Substitutions in an antibody Fv against a DUF3861 family protein from Hyphomicrobiales

The target is a DUF3861 family protein from Hyphomicrobiales, and the sequence shown may be one domain of it. The binder is an antibody Fv, a VH paired with a VL. Every structure and every binding outcome described here is computed, and none has been measured.

Target: MSKPVPDKAEVALEYPDKFYVGTFERSSRFEAHLEPSGLALTLERPGAEDVRKSIHLHLHYGLLAAILKEIATGVAALPGDDSLHRDQLREAVTALHDSLRTP

Starting design: VH: QVQLVQSGGGVVQPRRSLRLSCAASGFTFSDYGMHWVRQAPGKGLEWVAVINSDGSEKYYADSVKGRFTVSRDNSKNTLYLQMNSLRAEDTSVYYCARNPNPDGGGFIYFGGTETWGQGTLVTVSS VL: QPVLTQPPSASGSPGQRVTISCSGSSSNKRIYPVNWYQQLPGTAPKLLIYSNSKRPSGVPDRFSGSKSGTSASLAISGLQSEDEAVYYCAAIVSLSSIEYVFGGGTKLTVL

Co-folded model of the target and the binder:
Amino acid sequence: MSKPVPDKAEVALEYPDKFYVGTFERSSRFEAHLEPSGLALTLERPGAEDVRKSIHLHLHYGLLAAILKEIATGVAALPGDDSLHRDQLREAVTALHDSLRTP
Amino acid sequence: QVQLVQSGGGVVQPRRSLRLSCAASGFTFSDYGMHWVRQAPGKGLEWVAVINSDGSEKYYADSVKGRFTVSRDNSKNTLYLQMNSLRAEDTSVYYCARNPNPDGGGFIYFGGTETWGQGTLVTVSS
Amino acid sequence: QPVLTQPPSASGSPGQRVTISCSGSSSNKRIYPVNWYQQLPGTAPKLLIYSNSKRPSGVPDRFSGSKSGTSASLAISGLQSEDEAVYYCAAIVSLSSIEYVFGGGTKLTVL
Repeated sequence: MSKPVPDKAEVALEYPDKFYVGTFERSSRFEAHLEPSGLALTLERPGAEDVRKSIHLHLHYGLLAAILKEIATGVAALPGDDSLHRDQLREAVTALHDSLRTP
Repeated sequence: QVQLVQSGGGVVQPRRSLRLSCAASGFTFSDYGMHWVRQAPGKGLEWVAVINSDGSEKYYADSVKGRFTVSRDNSKNTLYLQMNSLRAEDTSVYYCARNPNPDGGGFIYFGGTETWGQGTLVTVSS
Repeated sequence: QPVLTQPPSASGSPGQRVTISCSGSSSNKRIYPVNWYQQLPGTAPKLLIYSNSKRPSGVPDRFSGSKSGTSASLAISGLQSEDEAVYYCAAIVSLSSIEYVFGGGTKLTVL
């Protein structure tokens, strides 16, 4: 079930001779589902066909795991005093870790 | 011929308002995103704003956020810039410019601008 | 405020090759596709290069562009007197602010 985007995402699509940018903000929705091969991720701005936009990504588990490892490296570079964002990430990672420990 | 013809400039006192117009011809106006770019006398170019083809997405430079509003009337093939709370540092030649490719709905093209209006001078003097 | 840094001036003799650099500030981790504009005095800018290296129709192939990381370069070979102008790079420099940014401009003098 899709949920409201809590803050925002910016998405860019780059071709050799084209560059497009769009945003998904609090009026947009996201959906994240695990499938047998990986994570299905959707960002969607609902509305009439002319103003509607969406992206769909499917990240296989090997890539998803690699991304999580890169995030761990990047957290060391975050300001030490940014407790709000660190707490948000810690809470989410703890939930994921606990779920993976429980068969 | 693809053309952008500008109007609405002039001399105005600080904290007053002014609306610039940019009339389009020679292409399907409703397919393209539009930009405003300004240039202070003797200075470089400064991007001001963009609006996508149907007006549903707008972005502004920090220097004008909250004071300027970009809009368009596709039935009149006209782009507008409403400039409120004008300051001396807003004194510039203002250009409208068209994206060279149609927009992708709610996604805006940022790959340069080929078609430019002739420019209109706005002078904000105290 | 995101910036693109260009040298304020450049010069060359007819027939020579000149390059003009464009780089993001230390606060910008990358720049996205770079466009280059030529502006003659008293006129609107003219697009010379888009998508880092592509030329619009009617732009001579002696103008070329490239990008590497946070830096871009415009090269003008076979320099001619009519190339004397101000040259600007432009790009989105950060997705988080969705802002199209022009460099400060480079005044090219043909000696």

Binder residues carry the prefix H: or L: for their chain, and numbering simply runs along each chain as shown. Target residues are always called the target's.

In the starting model, the antibody sits on a sheet surface of the target, with CDR-H3 lying along the strand from Lys18 to Thr23. H:Phe110 and H:Ile108 pair backbone to backbone with the target's Phe19 and Val21. Between them, H:Tyr109 points toward the target's Lys18 and Tyr20 and hydrogen-bonds to the backbone of Asp17. H:Phe107 reaches a mostly greasy patch formed by the target's Tyr20, Val21, Gly22, Phe24, Lys53 and Ile55. From CDR-H2, H:Glu57 forms a salt bridge with the target's Arg45 and Lys53, while H:Tyr59 hydrogen-bonds to Thr23. The light chain covers the other side: L:Tyr32, L:Pro33 and L:Ile92 meet the target's Phe19, L:Leu95 meets Ala12 and Val21, L:Ile98 meets Glu10, Val21 and Thr23, and CDR-L2 lies by Asp17. This starting design is the first current lead.

The first mutant carries tyrosine in place of H:Glu57 and arginine in place of L:Ser96. Its predicted binding is level with the current lead, which stays as it is. H:Glu57 loses its salt bridge, but the new tyrosine lies against the target's Gly22, Thr23, Arg45 and Lys53. Nearby, H:Asp54 now forms a salt bridge with Lys53, so an acid still answers that lysine, which may be why little changes. L:Arg96, like the serine before it, makes only slight contact with the target's Lys8 and Glu10.

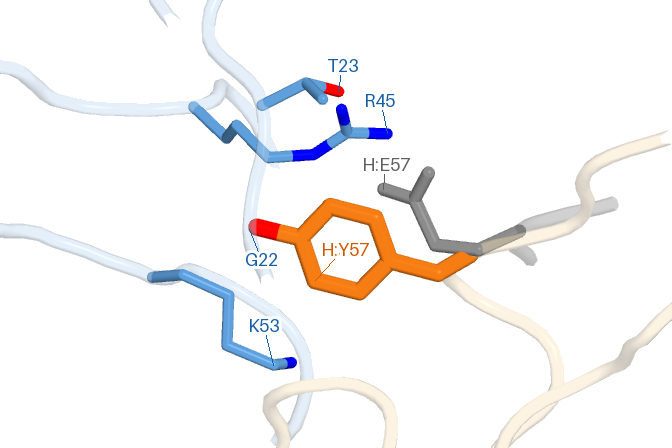
Close-up of tyrosine in place of H:Glu57, with the target's Gly22, Thr23, Arg45 and Lys53 drawn; the old side chain is gray, the new one orange and the target's residues blue. Dashes in these pictures mark polar contacts in a single prediction; only those that persist from model to model count as bonds in the text.

The next mutant has valine in place of H:Phe107. It is a poorer predicted binder than the current lead, which is kept. The phenylalanine touches six target residues, from Tyr20 through Phe24 and across to Lys53 and Ile55. The model does not settle on a position for the valine, so its contacts cannot be read. A plausible reason for the loss is size: valine is hydrophobic too, but much smaller than the ring it replaces.

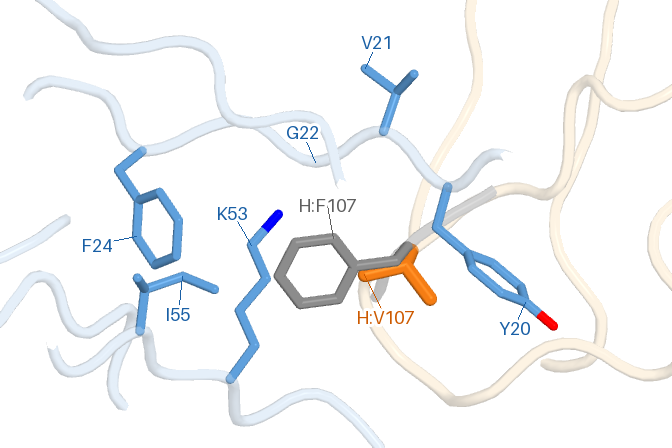
Close-up of valine in place of H:Phe107, with the target's Tyr20, Val21, Gly22, Phe24, Lys53 and Ile55 drawn.

Two substitutions come together in the following mutant: tyrosine in place of H:Pro102 and glutamine in place of L:Leu95. It scores below the current lead in the predictions, and neither change is carried forward. H:Pro102 offers a backbone hydrogen bond to the target's Tyr20, and L:Leu95 rests on Ala12 and Val21. Neither new side chain is placed reliably. Putting polar glutamine where leucine meets two hydrophobic residues may contribute, but the pair cannot be separated.

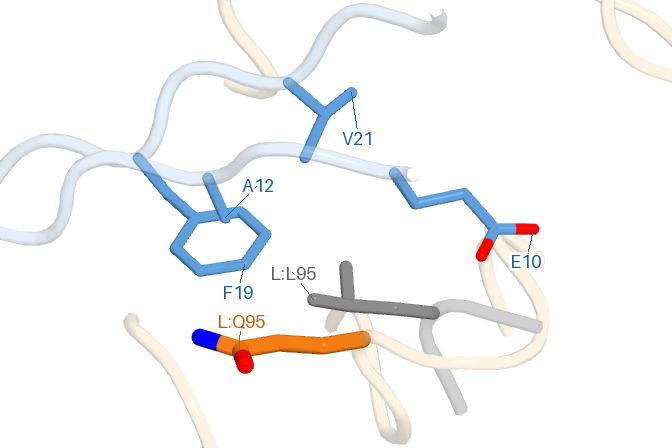
Close-up of glutamine in place of L:Leu95, with the target's Glu10, Ala12, Phe19 and Val21 drawn.

Another mutant places phenylalanine in place of H:Tyr59. No real difference in predicted binding appears, and the current lead stands. The ring still lies against the target's Thr23, but without the tyrosine's hydroxyl its hydrogen bond to that threonine is gone. H:Glu57 now hydrogen-bonds to Thr23 instead, which may make up for it. L:Ile98 loses its own contact with Thr23.

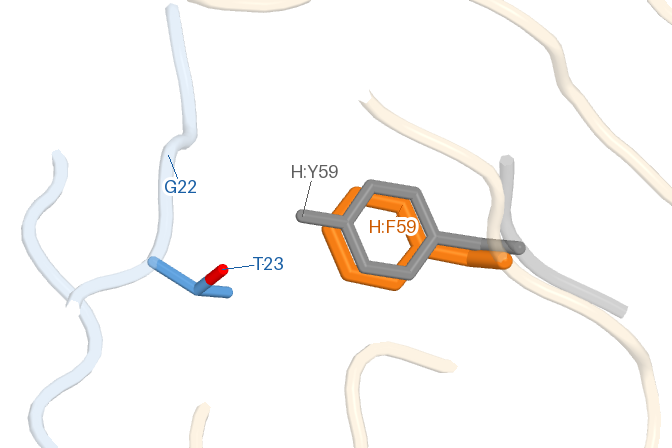
Close-up of phenylalanine in place of H:Tyr59, with the target's Gly22 and Thr23 drawn.

A triple mutant follows, with arginine in place of H:Phe110, lysine in place of L:Ser51 and proline in place of L:Ile98. Its predicted binding is weaker, and the current lead is unchanged. H:Phe110 pairs with the backbone of the target's Phe19 and covers both Phe19 and Val21; L:Ser51 touches Asp17; L:Ile98 touches Glu10, Val21 and Thr23. None of the three replacements has a dependable position in the model. Charged arginine is a poor chemical match for the target's Phe19 and Val21, which may be part of the loss, though the shares of the three stay unknown.

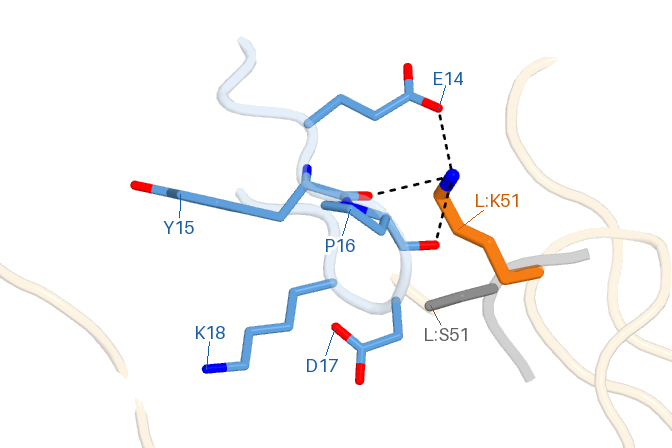
Close-up of lysine in place of L:Ser51, with the target's Glu14, Tyr15, Pro16, Asp17 and Lys18 drawn.

Next come glutamine in place of H:Asp54 and isoleucine in place of H:Gly104. This mutant is predicted to bind better, and both substitutions enter the current lead. H:Asp54 only brushes the target's Asp50 and Val51, and the glutamine does no more than brush Asp50. The clearer change is in CDR-H3, where the isoleucine lies on the target's Tyr20, which the glycine scarcely reached. That added hydrophobic surface may help, but neither substitution is tested alone. There are costs too: H:Phe107 leaves Tyr20, H:Tyr109 drops its hydrogen bond to the backbone of Asp17, and L:Lys54 moves off Asp17.

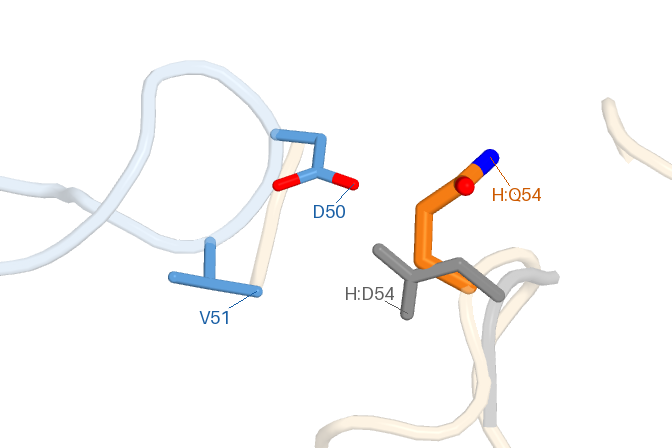
Close-up of glutamine in place of H:Asp54, with the target's Asp50 and Val51 drawn.

On this new lead, one mutant combines aspartate in place of H:Asn101, phenylalanine in place of H:Tyr109 and lysine in place of L:Tyr32. The result is a predicted loss, so none of them is kept. The local contacts look sound: H:Asp101 gains a salt bridge with the target's Lys18, H:Phe109 still covers Lys18 and Tyr20, and L:Lys32 still touches Phe19. Elsewhere, L:Leu95 loses Val21, L:Ile98 loses Thr23 and L:Ser96 loses a backbone hydrogen bond to Lys8. A lysine is probably a less natural partner for Phe19 than a tyrosine ring, but the blame cannot be assigned to one change.

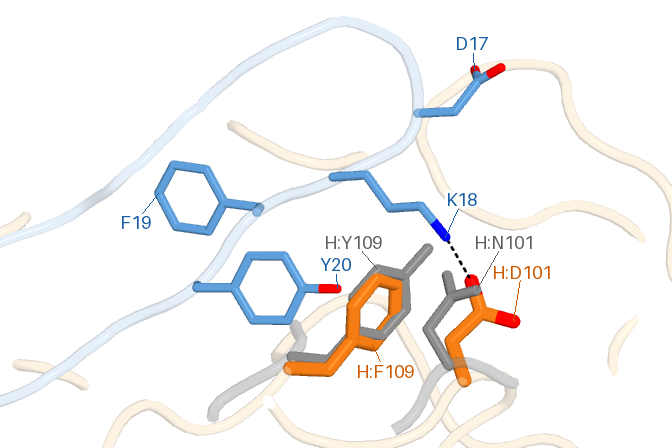
Close-up of phenylalanine in place of H:Tyr109 and aspartate in place of H:Asn101, with the target's Asp17, Lys18, Phe19 and Tyr20 drawn.

Position H:107 returns, now with isoleucine in place of H:Phe107. Predicted binding is far weaker, and the current lead stays. In that lead the phenylalanine meets the target's Val11, Val21, Gly22, Phe24, Lys53 and Ile55, whereas the isoleucine has no reliable placement. As with valine, the side chain remains hydrophobic but loses the size and aromatic character of phenylalanine, which is the likeliest reading.

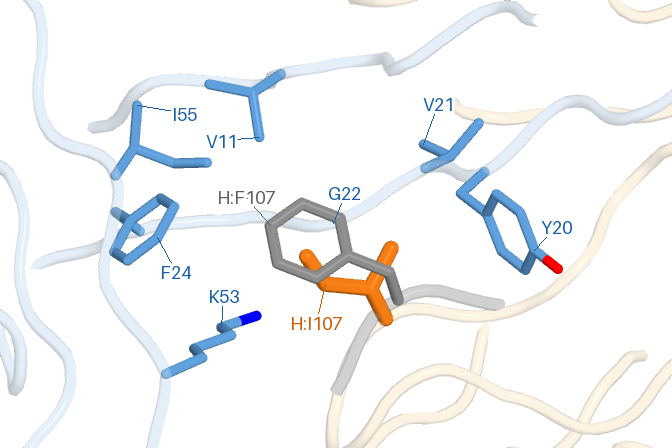
Close-up of isoleucine in place of H:Phe107, with the target's Val11, Tyr20, Val21, Gly22, Phe24, Lys53 and Ile55 drawn.

Right beside it, a further mutant has arginine in place of H:Gly106. It scores far below the current lead in the predictions and is dropped. The glycine gives a backbone hydrogen bond to the target's Lys53. The arginine loses that but hydrogen-bonds to the backbone of Glu49 and Asp50 and lies over Asp50, Val51 and Lys53. On contacts alone this looks like an improvement, so they do not explain the result. One possibility is that a long side chain is hard to fit where glycine has none.

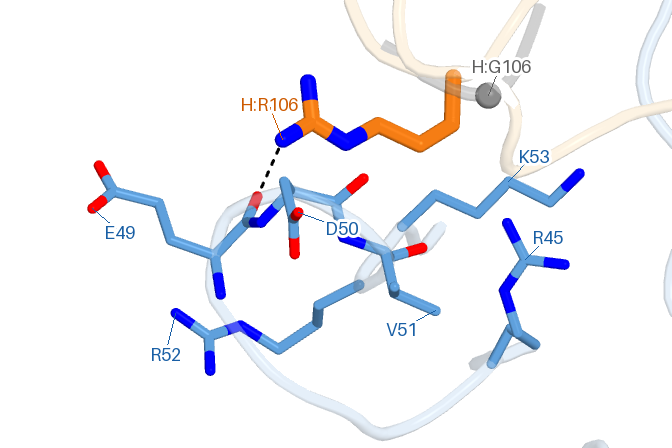
Close-up of arginine in place of H:Gly106, with the target's Arg45, Glu49, Asp50, Val51, Arg52 and Lys53 drawn.

The next mutant has methionine in place of H:Phe110. This is a better predicted binder, and the methionine joins the current lead. It keeps the backbone pairing with the target's Phe19 and still covers Phe19 and Val21, as a hydrophobic side chain should. Around it, H:Phe107 gains Leu13, H:Gln54 gains Asp50 and L:Lys54 regains Asp17, while L:Leu95 loses Val21 and two light-chain hydrogen bonds, from L:Ser51 and L:Ser96, disappear. This mixed exchange does not show clearly why methionine does better.

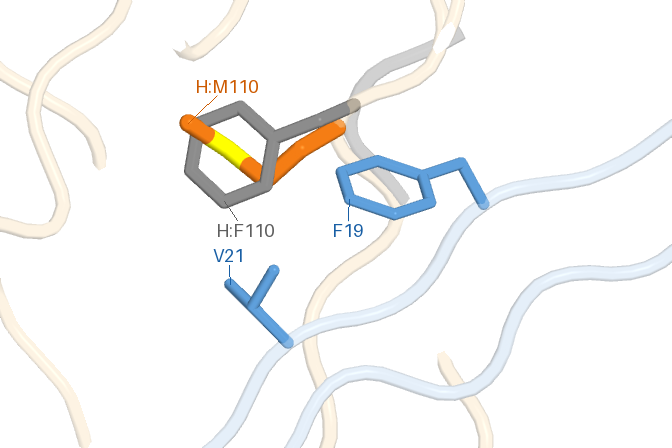
Close-up of methionine in place of H:Phe110, with the target's Phe19 and Val21 drawn.

In the light chain, phenylalanine now stands in place of L:Ile98. The mutant is predicted to bind worse, and isoleucine remains. The larger ring holds on to the target's Glu10 and Val21 and adds Gly22 and Thr23. At the same time H:Tyr59 gives up its hydrogen bond to Thr23, and H:Glu57 takes one up. The bulk of the ring may disturb its surroundings, but the contacts leave this open.

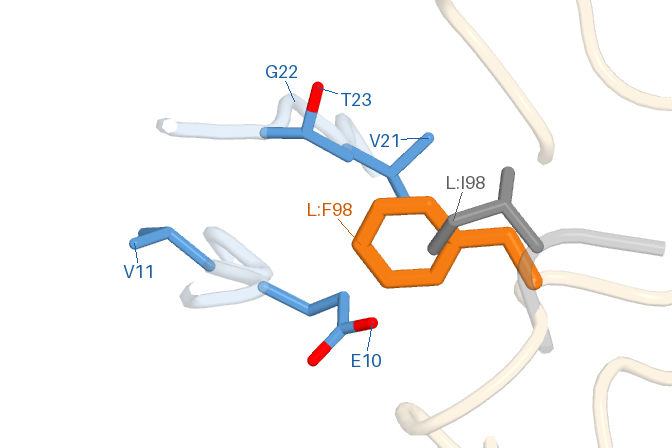
Close-up of phenylalanine in place of L:Ile98, with the target's Glu10, Val11, Val21, Gly22 and Thr23 drawn.

A different triple mutant brings threonine in place of H:Ser56, serine in place of H:Gly106 and tryptophan in place of L:Pro33. It shows a large predicted loss, and the current lead is untouched. New contacts are plentiful: H:Ser106 hydrogen-bonds to the backbone of the target's Val51 and Arg52, and L:Trp33 adds Asp17 and Lys18 to the proline's Glu14 and Phe19. H:Thr56 exchanges a backbone hydrogen bond to Arg45 for a side-chain one to the backbone of Asp50. Meanwhile H:Phe107 comes away from Val11, Leu13 and Val21. That lost hydrophobic contact probably matters more than the polar gains, whichever substitution causes it.

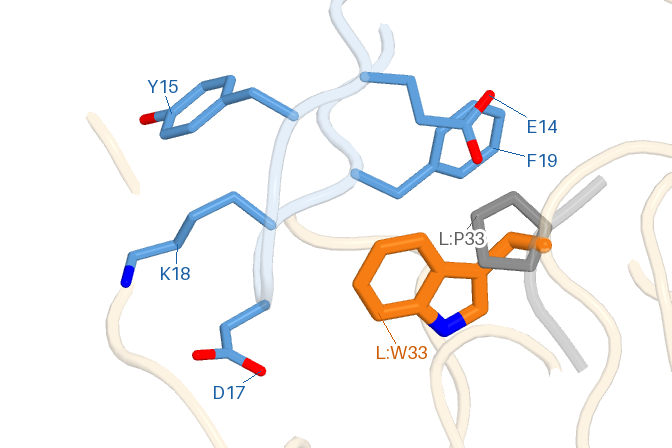
Close-up of tryptophan in place of L:Pro33, with the target's Glu14, Tyr15, Asp17, Lys18 and Phe19 drawn.

Valine in place of H:Ile108 is then paired with glutamate in place of L:Tyr100. Predicted binding is essentially unchanged, and the current lead remains. The valine keeps the backbone pairing with the target's Val21, and position L:100 has no steady contact with the target before or after. L:Arg30 gains a salt bridge with Glu14, while H:Gln54 loses Asp50 and H:Ser56 loses its backbone hydrogen bond to Arg45. These changes may roughly cancel.

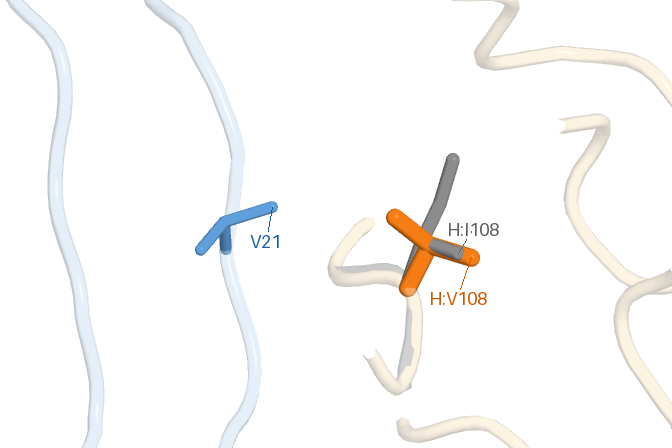
Close-up of valine in place of H:Ile108, with the target's Val21 drawn.

The same valine in place of H:Ile108 appears again, with glycine in place of H:Asn101 and phenylalanine in place of H:Met110. This mutant scores below the current lead in the predictions, so methionine and the others stay. H:Phe110 retains the methionine's contacts with the target's Phe19 and Val21. H:Tyr109 regains its hydrogen bond to the backbone of Asp17, but L:Ile92 loses Phe19. Glycine has no side chain to offer Lys18 or Tyr20, which may count against it, though the return of phenylalanine could matter as much.

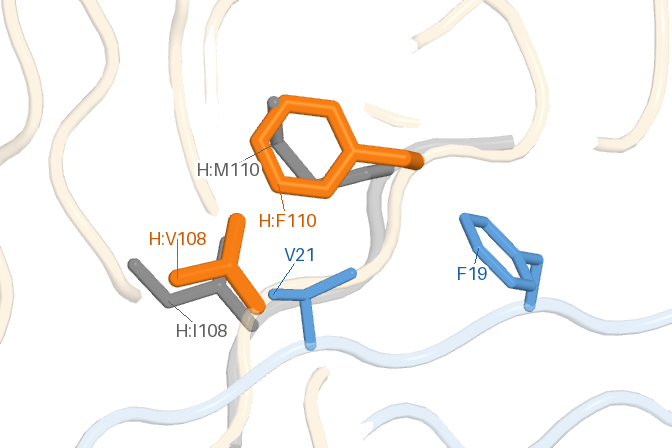
Close-up of phenylalanine in place of H:Met110 and valine in place of H:Ile108, with the target's Phe19 and Val21 drawn.

Here valine in place of H:Ile108 is tried alone. It performs on a par with the current lead in the predictions and is not adopted. The backbone pairing with the target's Val21 persists, as expected when one small aliphatic side chain replaces another. H:Asn101 settles against Lys18, and H:Tyr59 loses its hydrogen bond to Thr23.

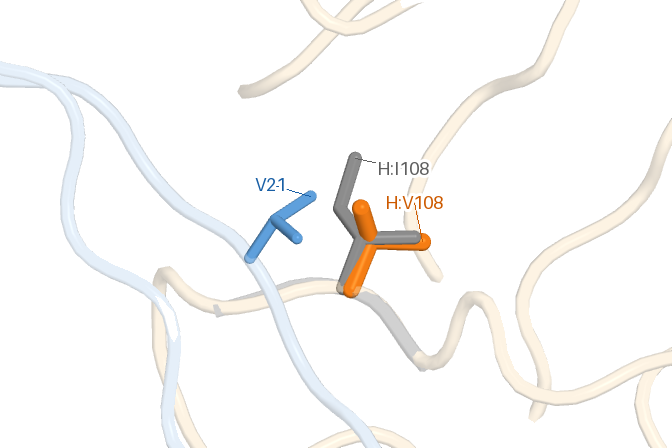
Close-up of valine in place of H:Ile108 on its own, with the target's Val21 drawn.

Valine in place of H:Ile108 also occurs with glutamine in place of H:Tyr109 and asparagine in place of L:Ser97. Here there is a predicted gain, and all three substitutions are carried into the current lead. H:Gln109 keeps the target's Tyr20 but lets go of Lys18, which H:Asn101 now touches. H:Tyr59 adds Val21, H:Phe107 loses Phe24, and L:Asn97 has no steady contact, like the serine before it. Since the valine alone is neutral, the gain likely depends on glutamine, asparagine or the combination; the contacts do not say which.

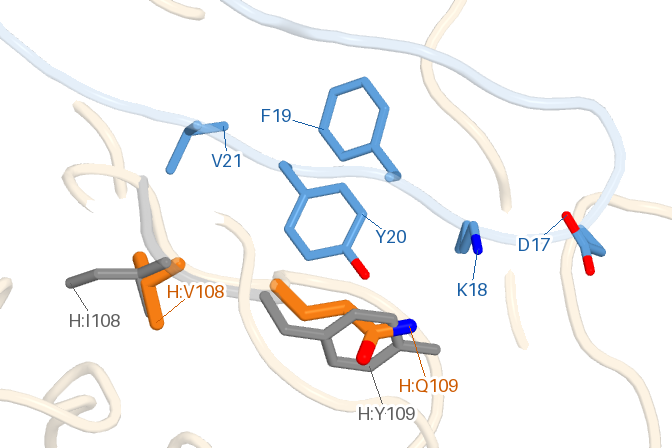
Close-up of glutamine in place of H:Tyr109 and valine in place of H:Ile108, with the target's Asp17, Lys18, Phe19, Tyr20 and Val21 drawn.

This mutant is the overall best, and its predicted binding is far stronger than that of the starting design. It differs from the start by glutamine at H:54, isoleucine at H:104, valine at H:108, glutamine at H:109, methionine at H:110 and asparagine at L:97.

Best design: VH: QVQLVQSGGGVVQPRRSLRLSCAASGFTFSDYGMHWVRQAPGKGLEWVAVINSQGSEKYYADSVKGRFTVSRDNSKNTLYLQMNSLRAEDTSVYYCARNPNPDIGGFVQMGGTETWGQGTLVTVSS VL: QPVLTQPPSASGSPGQRVTISCSGSSSNKRIYPVNWYQQLPGTAPKLLIYSNSKRPSGVPDRFSGSKSGTSASLAISGLQSEDEAVYYCAAIVSLSNIEYVFGGGTKLTVL

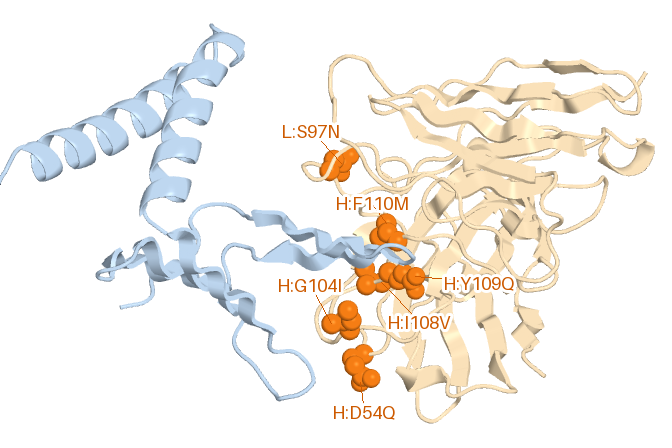
The whole final complex, with the target pale blue, the binder pale orange and the side chains that differ from the start shown as orange spheres.

What does this target want from a binder? The predictions favor a CDR-H3 that runs along the strand from Lys18 to Thr23, with H:Phe107 at its center. That position needs a large aromatic side chain, since valine and isoleucine both lose. Its neighbor H:106 is best left as glycine: arginine alone costs a great deal, and serine appears in a mutant that also fares far worse. At H:110, methionine is favored over phenylalanine when compared directly, and arginine features only in a losing combination. H:108 accepts isoleucine or valine, as its backbone does the pairing.

Other lessons are less certain. Isoleucine at H:104, against the target's Tyr20, and glutamine at H:109 both belong to winning combinations, but neither is proven alone. H:Asn101 is worth keeping, because aspartate and glycine there appear only in losing mutants. In CDR-H2, H:Glu57 answers the target's Arg45 and Lys53 and H:Tyr59 holds Thr23, yet tyrosine at the first, in a pair, and phenylalanine at the second come out level, so these positions look tolerant.

In the light chain, L:98 prefers isoleucine to phenylalanine. L:Tyr32, L:Pro33, L:Ser51 and L:Leu95 are sensible to keep, though their replacements are tested only in groups. What the predictions disfavor most clearly is shrinking the aromatic at H:107 or adding bulk at H:106. They also warn against counting contacts: several mutants gain hydrogen bonds or salt bridges and are still predicted to bind worse.